Shaping a minibinder against a glutaredoxin-domain protein

The target is a glutaredoxin domain-containing protein from Gammaproteobacteria, and the chain shown may be just one domain of it.

Target sequence: MADKQYPVTLFSLSWCSFCRAAKQLLTQLEIPFRVFELDQGDFLEPQRQREVRSRLQVLTRSGTLPQLFIGGDSVGGYTDSQAAARDGRLTALLEKHHITTGKP

The binder is a helical miniprotein of 94 residues.

Starting design: SRARKRHALAELAMYVLQEYVEYGGEAAKRLAQPIQDRIFNGGIRELVRVVRELIRRFERLARRLRRAGRYRKAREAFRILRRIRRRLRRILRQ

In silico complex, binder last:
Amino acid sequence: MADKQYPVTLFSLSWCSFCRAAKQLLTQLEIPFRVFELDQGDFLEPQRQREVRSRLQVLTRSGTLPQLFIGGDSVGGYTDSQAAARDGRLTALLEKHHITTGKP
Amino acid sequence: SRARKRHALAELAMYVLQEYVEYGGEAAKRLAQPIQDRIFNGGIRELVRVVRELIRRFERLARRLRRAGRYRKAREAFRILRRIRRRLRRILRQ
């Protein structure tokens, strides 16, 4: 019970409208999440940014951002996340990982 | 279907834009805002125009990198451009 991590993770580019839309979606659904901005902070080092983007490409089969993860499960980019929110997949993943939203 | 074709074009346009910004820095980033709106809102014909425009801009950037002696980066950019062109052709045949 000492899990202090955010089980929902969004990989993002700070300038990207689709990444902002993904953040808006999660905020509207009251899902707590952690953001890694790959064009800022610790990721400005080119080797680190390249490594993370390469790992994301393998895990998601996508070279684009954003990429949303619930626990270790990939949801996909913005359009995939939006669809998952509408068709119940997002709820199922949240329940699988015991993630409490802000709504009862 | 037309919805799947639009989706594939939008994904490709986003990919090219994000690569272009990575290689082109702040100047490329300034172009990104209006281009993202066109990707969000555009139909198939608009998305093809966006992808072709981004390809032209990325190619000019790759040539600038080569002229500046950035040979590894230029080679990477040209390799990415070849993949992008192949992917566009595949989508347009559908």

The site on the target includes the stretch from Leu13 to Phe18, a loop running from Ser62 to Leu65, and helices bearing Arg50, Arg53, Tyr78 and Thr79. All structures here are predicted, and every verdict on binding is computed from their interfaces rather than measured. Each design is made from the current lead, the best so far, and compared with it.

What does K29R do in the binder's second helix, where Lys29 rests against the target's Trp15? Predicted binding is unchanged, and the starting design remains the current lead. Arg29 lies against the same ring, probably because both side chains offer a long stem and a positive tip, which suit an aromatic face.

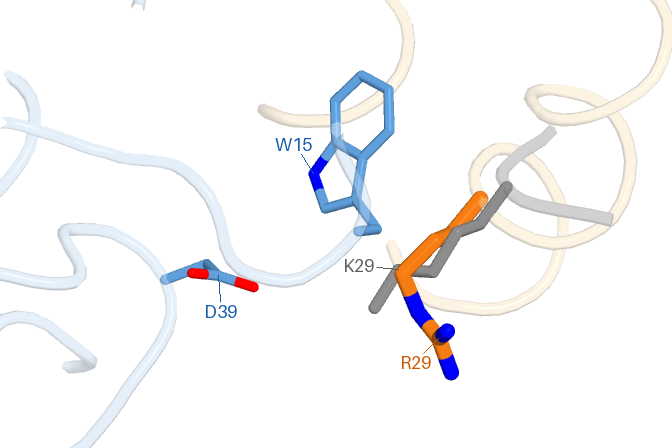
The K29R swap near the target's Trp15 and Asp39, with the old side chain gray, the new one orange and target residues blue. Dashes in these pictures mark polar contacts in a single prediction; a bond that most other predictions lack is treated as absent in the text.

How does A32K fare, given that the binder's Ala32 also touches the target's Trp15? It brings a large predicted loss and is set aside. No reliable complex emerges, so the reason is an inference: alanine may leave room for the tryptophan that a long lysine takes away.

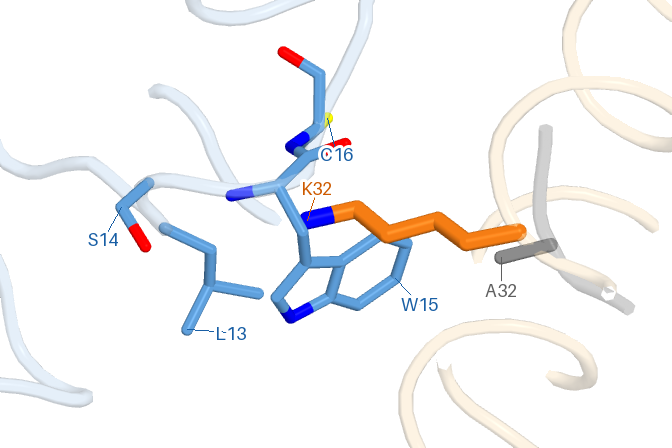
The A32K variant laid onto the earlier design's pose, with the target's Leu13, Ser14, Trp15 and Cys16.

What happens with Y15N, which replaces a first-helix tyrosine lying on the target's Gly63 and Thr64? Predicted binding is sharply reduced, so the current lead stays. The binder has no trustworthy placement. Glycine leaves the loop's backbone exposed to a flat ring, and asparagine is probably too small to cover it.

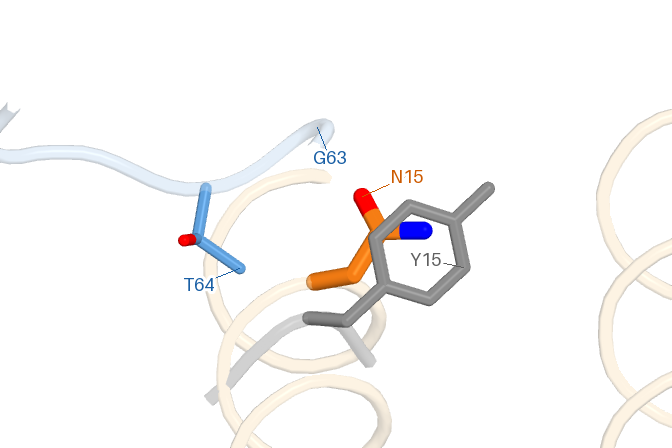
The Y15N swap beside the target's Gly63 and Thr64.

What comes of Q36V? The binder's Gln36 hydrogen-bonds to the backbone of the target's Trp15 and Ser17 and presses against Trp15 and Cys16. The swap is expected to reduce affinity greatly and is dropped. The binding arrangement becomes uncertain, plausibly because valine has neither the reach nor the amide for those bonds.

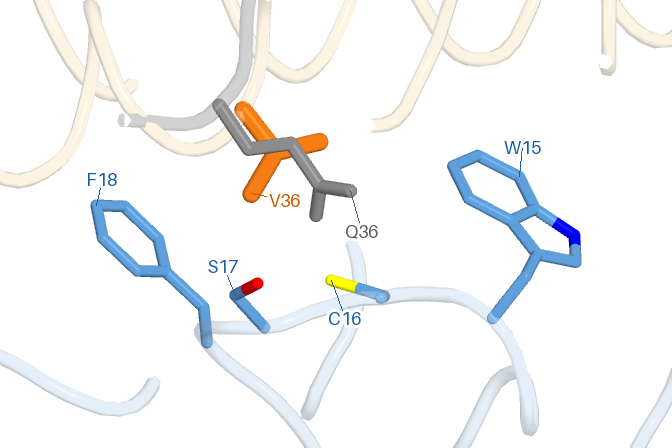
The Q36V swap with the target's Trp15, Cys16, Ser17 and Phe18.

What about K29V, another swap for the binder lysine that leans on the target's Trp15? The result is a large predicted loss, with no convincing complex, and Lys29 is kept. Since arginine serves here and valine does not, the position seems to need length, positive charge or both.

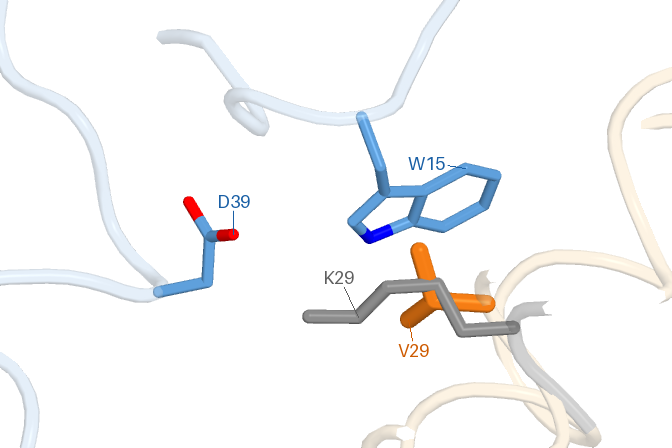
The K29V variant laid onto the earlier design's pose, near the target's Trp15 and Asp39.

How does A32F turn out, putting a ring where the binder's alanine meets the target's Trp15? Predicted binding is heavily reduced, and the swap is discarded. The partners find no dependable fit. With charged and aromatic replacements both faring badly, lack of space is the likeliest explanation.

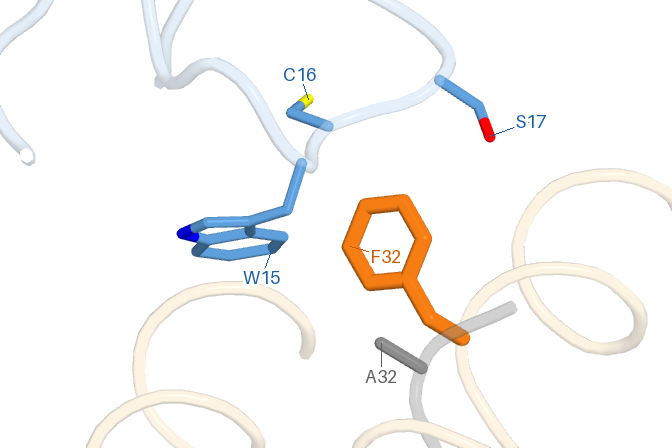
The A32F swap with the target's Trp15, Cys16 and Ser17.

What is the effect of Q18Y? The binder's Gln18 nestles among the target's Leu13, Trp15, Thr64 and Leu65, with a hydrogen bond to the Leu65 backbone. A steep predicted loss follows, and the current lead is retained. The complex cannot be placed with confidence. Tyrosine probably crowds this enclosed spot and cannot reproduce the amide's bond.

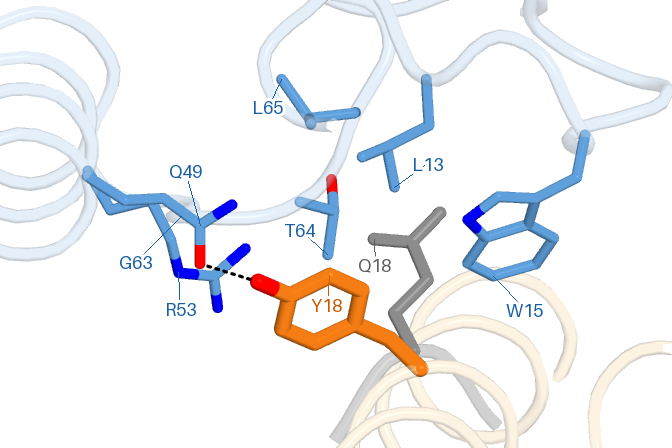
The Q18Y swap among the target's Leu13, Trp15, Gln49, Arg53, Gly63, Thr64 and Leu65.

What does I35Y do at a second-helix position with no steady hold on the target? Predicted binding is improved, and this design becomes the current lead. Tyr35 makes no lasting contact either. Elsewhere, the binder's Met14 picks up the target's Cys16 and Thr64, and its Phe40 reaches the target's Ala21, while its Gln18 leaves Thr64. The ring may adjust how the helices sit, but the contacts do not establish a cause.

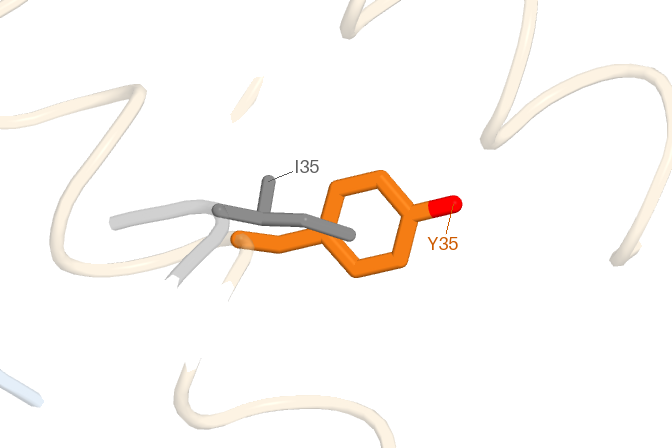
The I35Y swap, with no target residue close enough to be drawn.

With Tyr35 in place, how does E19Y fare? In the current lead, the binder's Glu19 forms salt bridges with the target's Arg50 and Arg53. The swap is expected to reduce affinity severely and is not kept. No credible complex is modelled; a bulky ring may fit poorly beside these arginines.

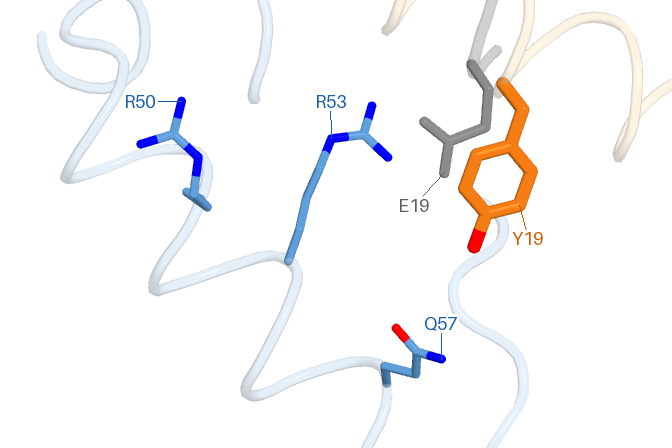
The E19Y swap near the target's Arg50, Arg53 and Gln57.

And E19N, which replaces the same salt-bridging glutamate with an amide? Predicted binding is essentially unchanged, so Glu19 stays. Asn19 has no steady partner. The binder's Gln18 regains the target's Thr64 but loses its packing on Leu65, its Met14 leaves Cys16, and its Glu22 loses a bridge to Arg50. The salt bridges at position 19 therefore look dispensable, at least when a small polar residue stands in.

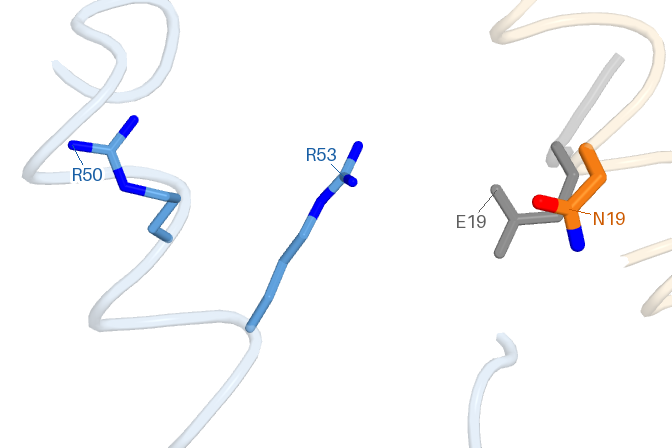
The E19N swap with the target's Arg50 and Arg53.

What follows from E59R, a charge reversal in the binder's third helix at a position with no regular target contact? Predicted binding holds about level, and the current lead stands. Arg59 also stays clear of the target, which probably explains the indifference.

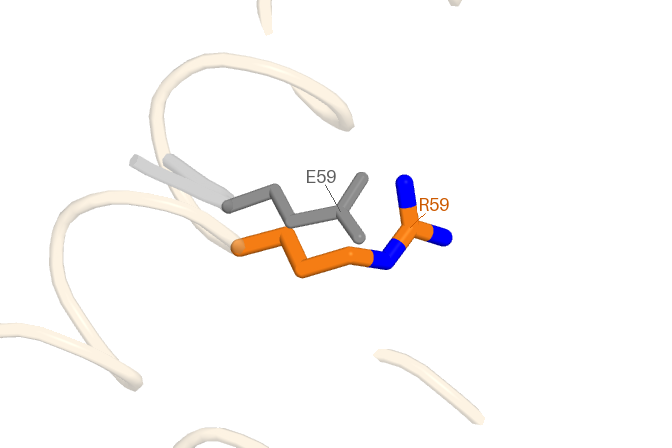
The E59R swap, with no target residue near enough to show.

How about E19I, at the binder glutamate that pairs with the target's Arg50 and Arg53? It gives a large predicted loss and is left behind, with the binder's position unresolved. Asparagine shows that losing the charge is tolerable, so the trouble with isoleucine and tyrosine is more likely their hydrophobic bulk in a polar setting.

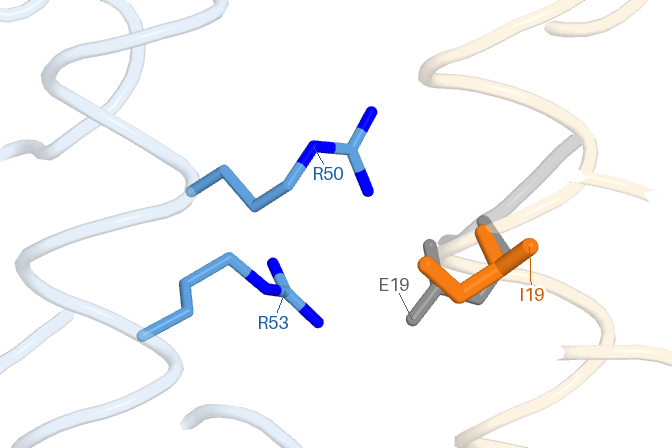
The E19I swap beside the target's Arg50 and Arg53.

What happens with E11Q, where the binder's Glu11 only grazes the target's Phe18, Thr64 and Thr79? Predicted binding is greatly reduced, and the glutamate is kept. No reliable complex forms in the prediction. The negative charge may matter, but such faint contacts do not explain so large an effect.

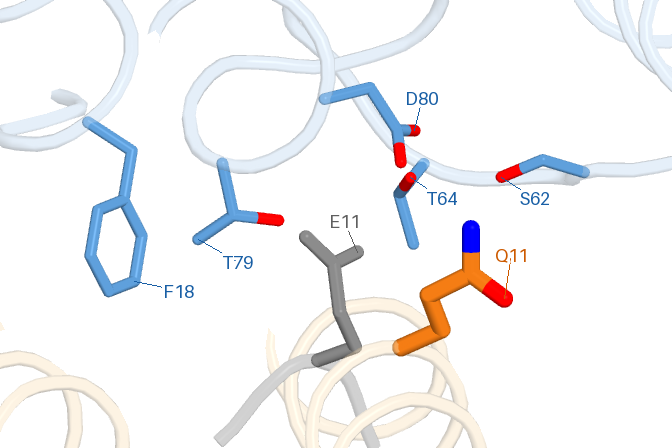
The E11Q swap with the target's Phe18, Ser62, Thr64, Thr79 and Asp80.

What does E11P do to that same lightly touching first-helix position? It is expected to reduce affinity, though less than glutamine, and is also dropped. Pro11 brushes the target's Thr64 and Thr79. The binder's His7 gains a hydrogen bond to the target's Asp80 and its Ala10 meets Phe18, while its Glu19 loses the bridge to Arg53. Both swaps remove the charge, a possible shared cause, but why helix-disrupting proline costs less is unclear.

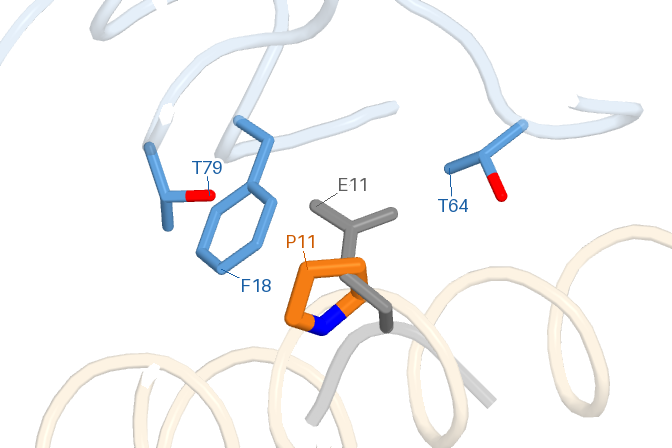
The E11P swap near the target's Phe18, Thr64 and Thr79.

How does E22K fare, given that the binder's Glu22 forms salt bridges with the target's Arg50 and Arg53? The outcome is a predicted loss, and the current lead is unaltered. Lys22 finds no steady partner, and the binder's Glu19 loses its bridges to those arginines as well. A positive charge is probably repelled by this patch.

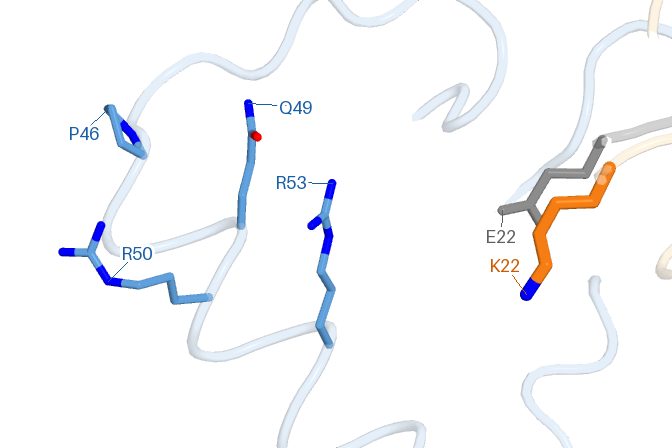
The E22K swap with the target's Pro46, Gln49, Arg50 and Arg53.

And E22F, which puts a ring in place of that arginine-paired glutamate? Predicted binding is greatly improved, making this design the current lead. Phe22 settles against the target's Pro46, Gln49 and Arg50. The binder's Glu11 gains a hydrogen bond to the target's Thr64 and its Gln18 returns to that residue, while its Met14 leaves Cys16 and its Phe40 leaves Ala21. Covering the proline and the stems of the polar side chains seems worth more than the exposed salt bridges, and it avoids lysine's repulsion.

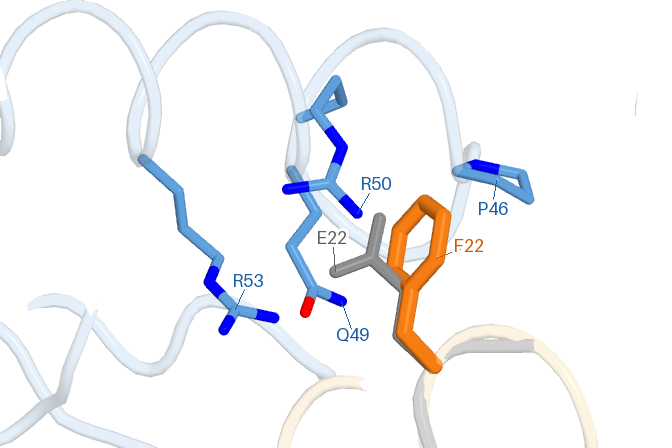
The E22F swap with the target's Pro46, Gln49, Arg50 and Arg53.

With Tyr35 and Phe22 carried forward, what does A77I do at a fourth-helix position that has no steady target contact? Predicted binding is about the same, and the swap is not adopted. Ile77 likewise sits apart from the target, so its extra bulk presumably adds nothing to the interface.

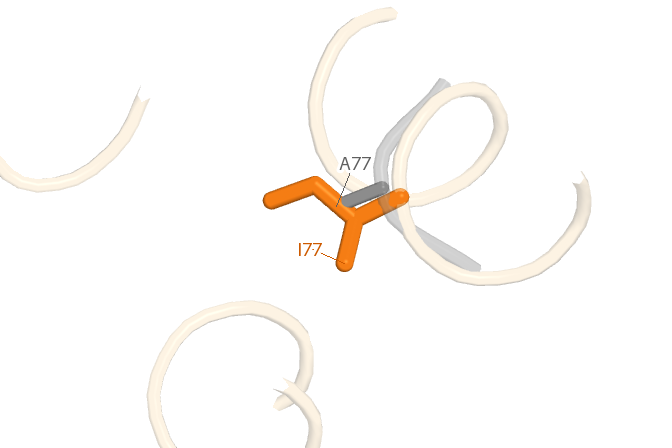
The A77I swap, with no target residue within drawing range.

What about R72K, at another fourth-helix residue without a lasting target partner? There is no appreciable predicted gain or loss, so Arg72 stays. Lysine keeps the charge and makes no steady contact either, leaving little reason for a difference.

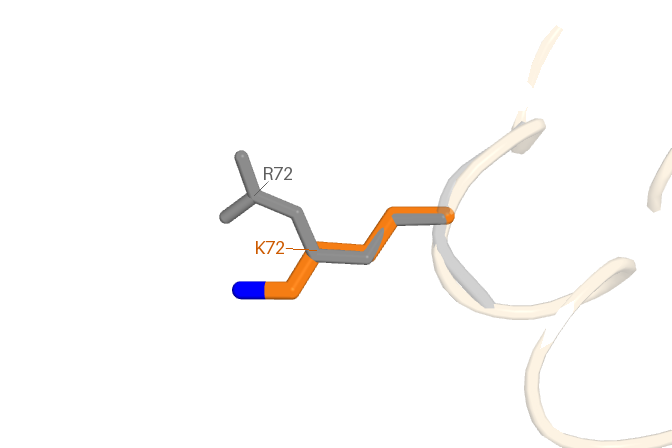
The R72K swap, with no target residue close enough to appear.

How does R83D turn out, reversing a charge in the same helix where the arginine has no consistent target contact? Predicted binding is effectively unchanged, and the current lead holds. Asp83 gains no steady partner, suggesting that charge here matters little to the interface.

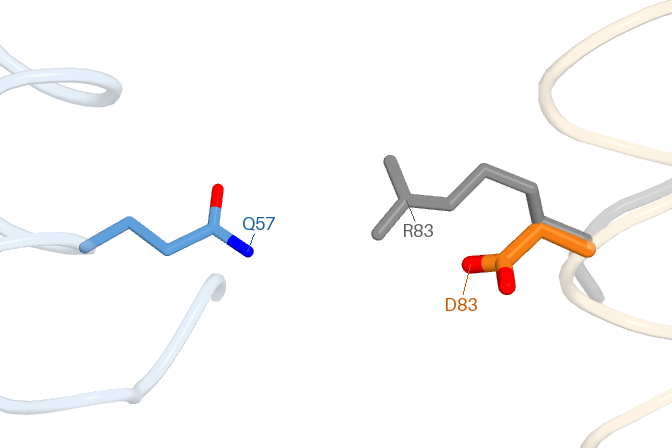
The R83D swap with the target's Gln57.

The best design overall carries I35Y and E22F. Its interface is confidently modelled, and its predicted binding is greatly improved over the start.

Final design: SRARKRHALAELAMYVLQEYVFYGGEAAKRLAQPYQDRIFNGGIRELVRVVRELIRRFERLARRLRRAGRYRKAREAFRILRRIRRRLRRILRQ

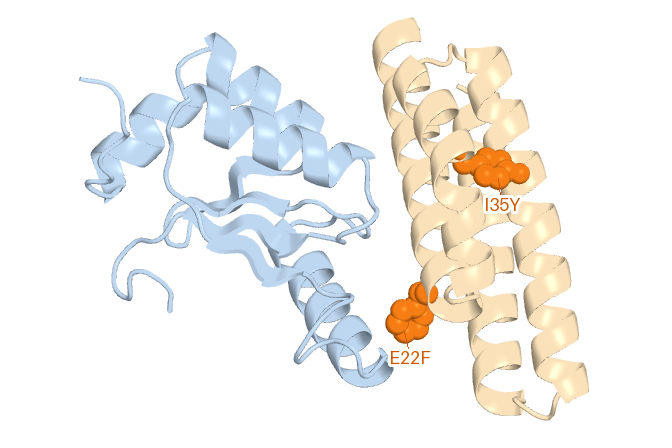
The whole final complex, with the target pale blue, the binder pale orange and the side chains that differ from the start as orange spheres.

So what does this target want from a binder? The predictions favor a close fit around the target's Trp15, made by the binder's first two helices: a long, positive side chain at 29, a small alanine at 32, and glutamines at 18 and 36 that bond to the target's backbone. The binder's Leu17 and Val21 also line the tryptophan, and its Met14, Ile39 and Phe40 cover the target's Phe18, though these positions go untested.

The predictions also favor rings on the binder: tyrosine at 15 over the target's Gly63 and Thr64, phenylalanine at 22 against Pro46, Gln49 and Arg50, and tyrosine at 35, apparently acting indirectly. Binder position 11 does best as glutamate, and 19 takes glutamate or asparagine. They disfavor bulk at 18 or 32, hydrophobic bulk at 19, a positive charge at 22, and shortening the side chains at 15, 29 or 36. The swaps tried in the third and fourth helices leave predicted binding much as it is.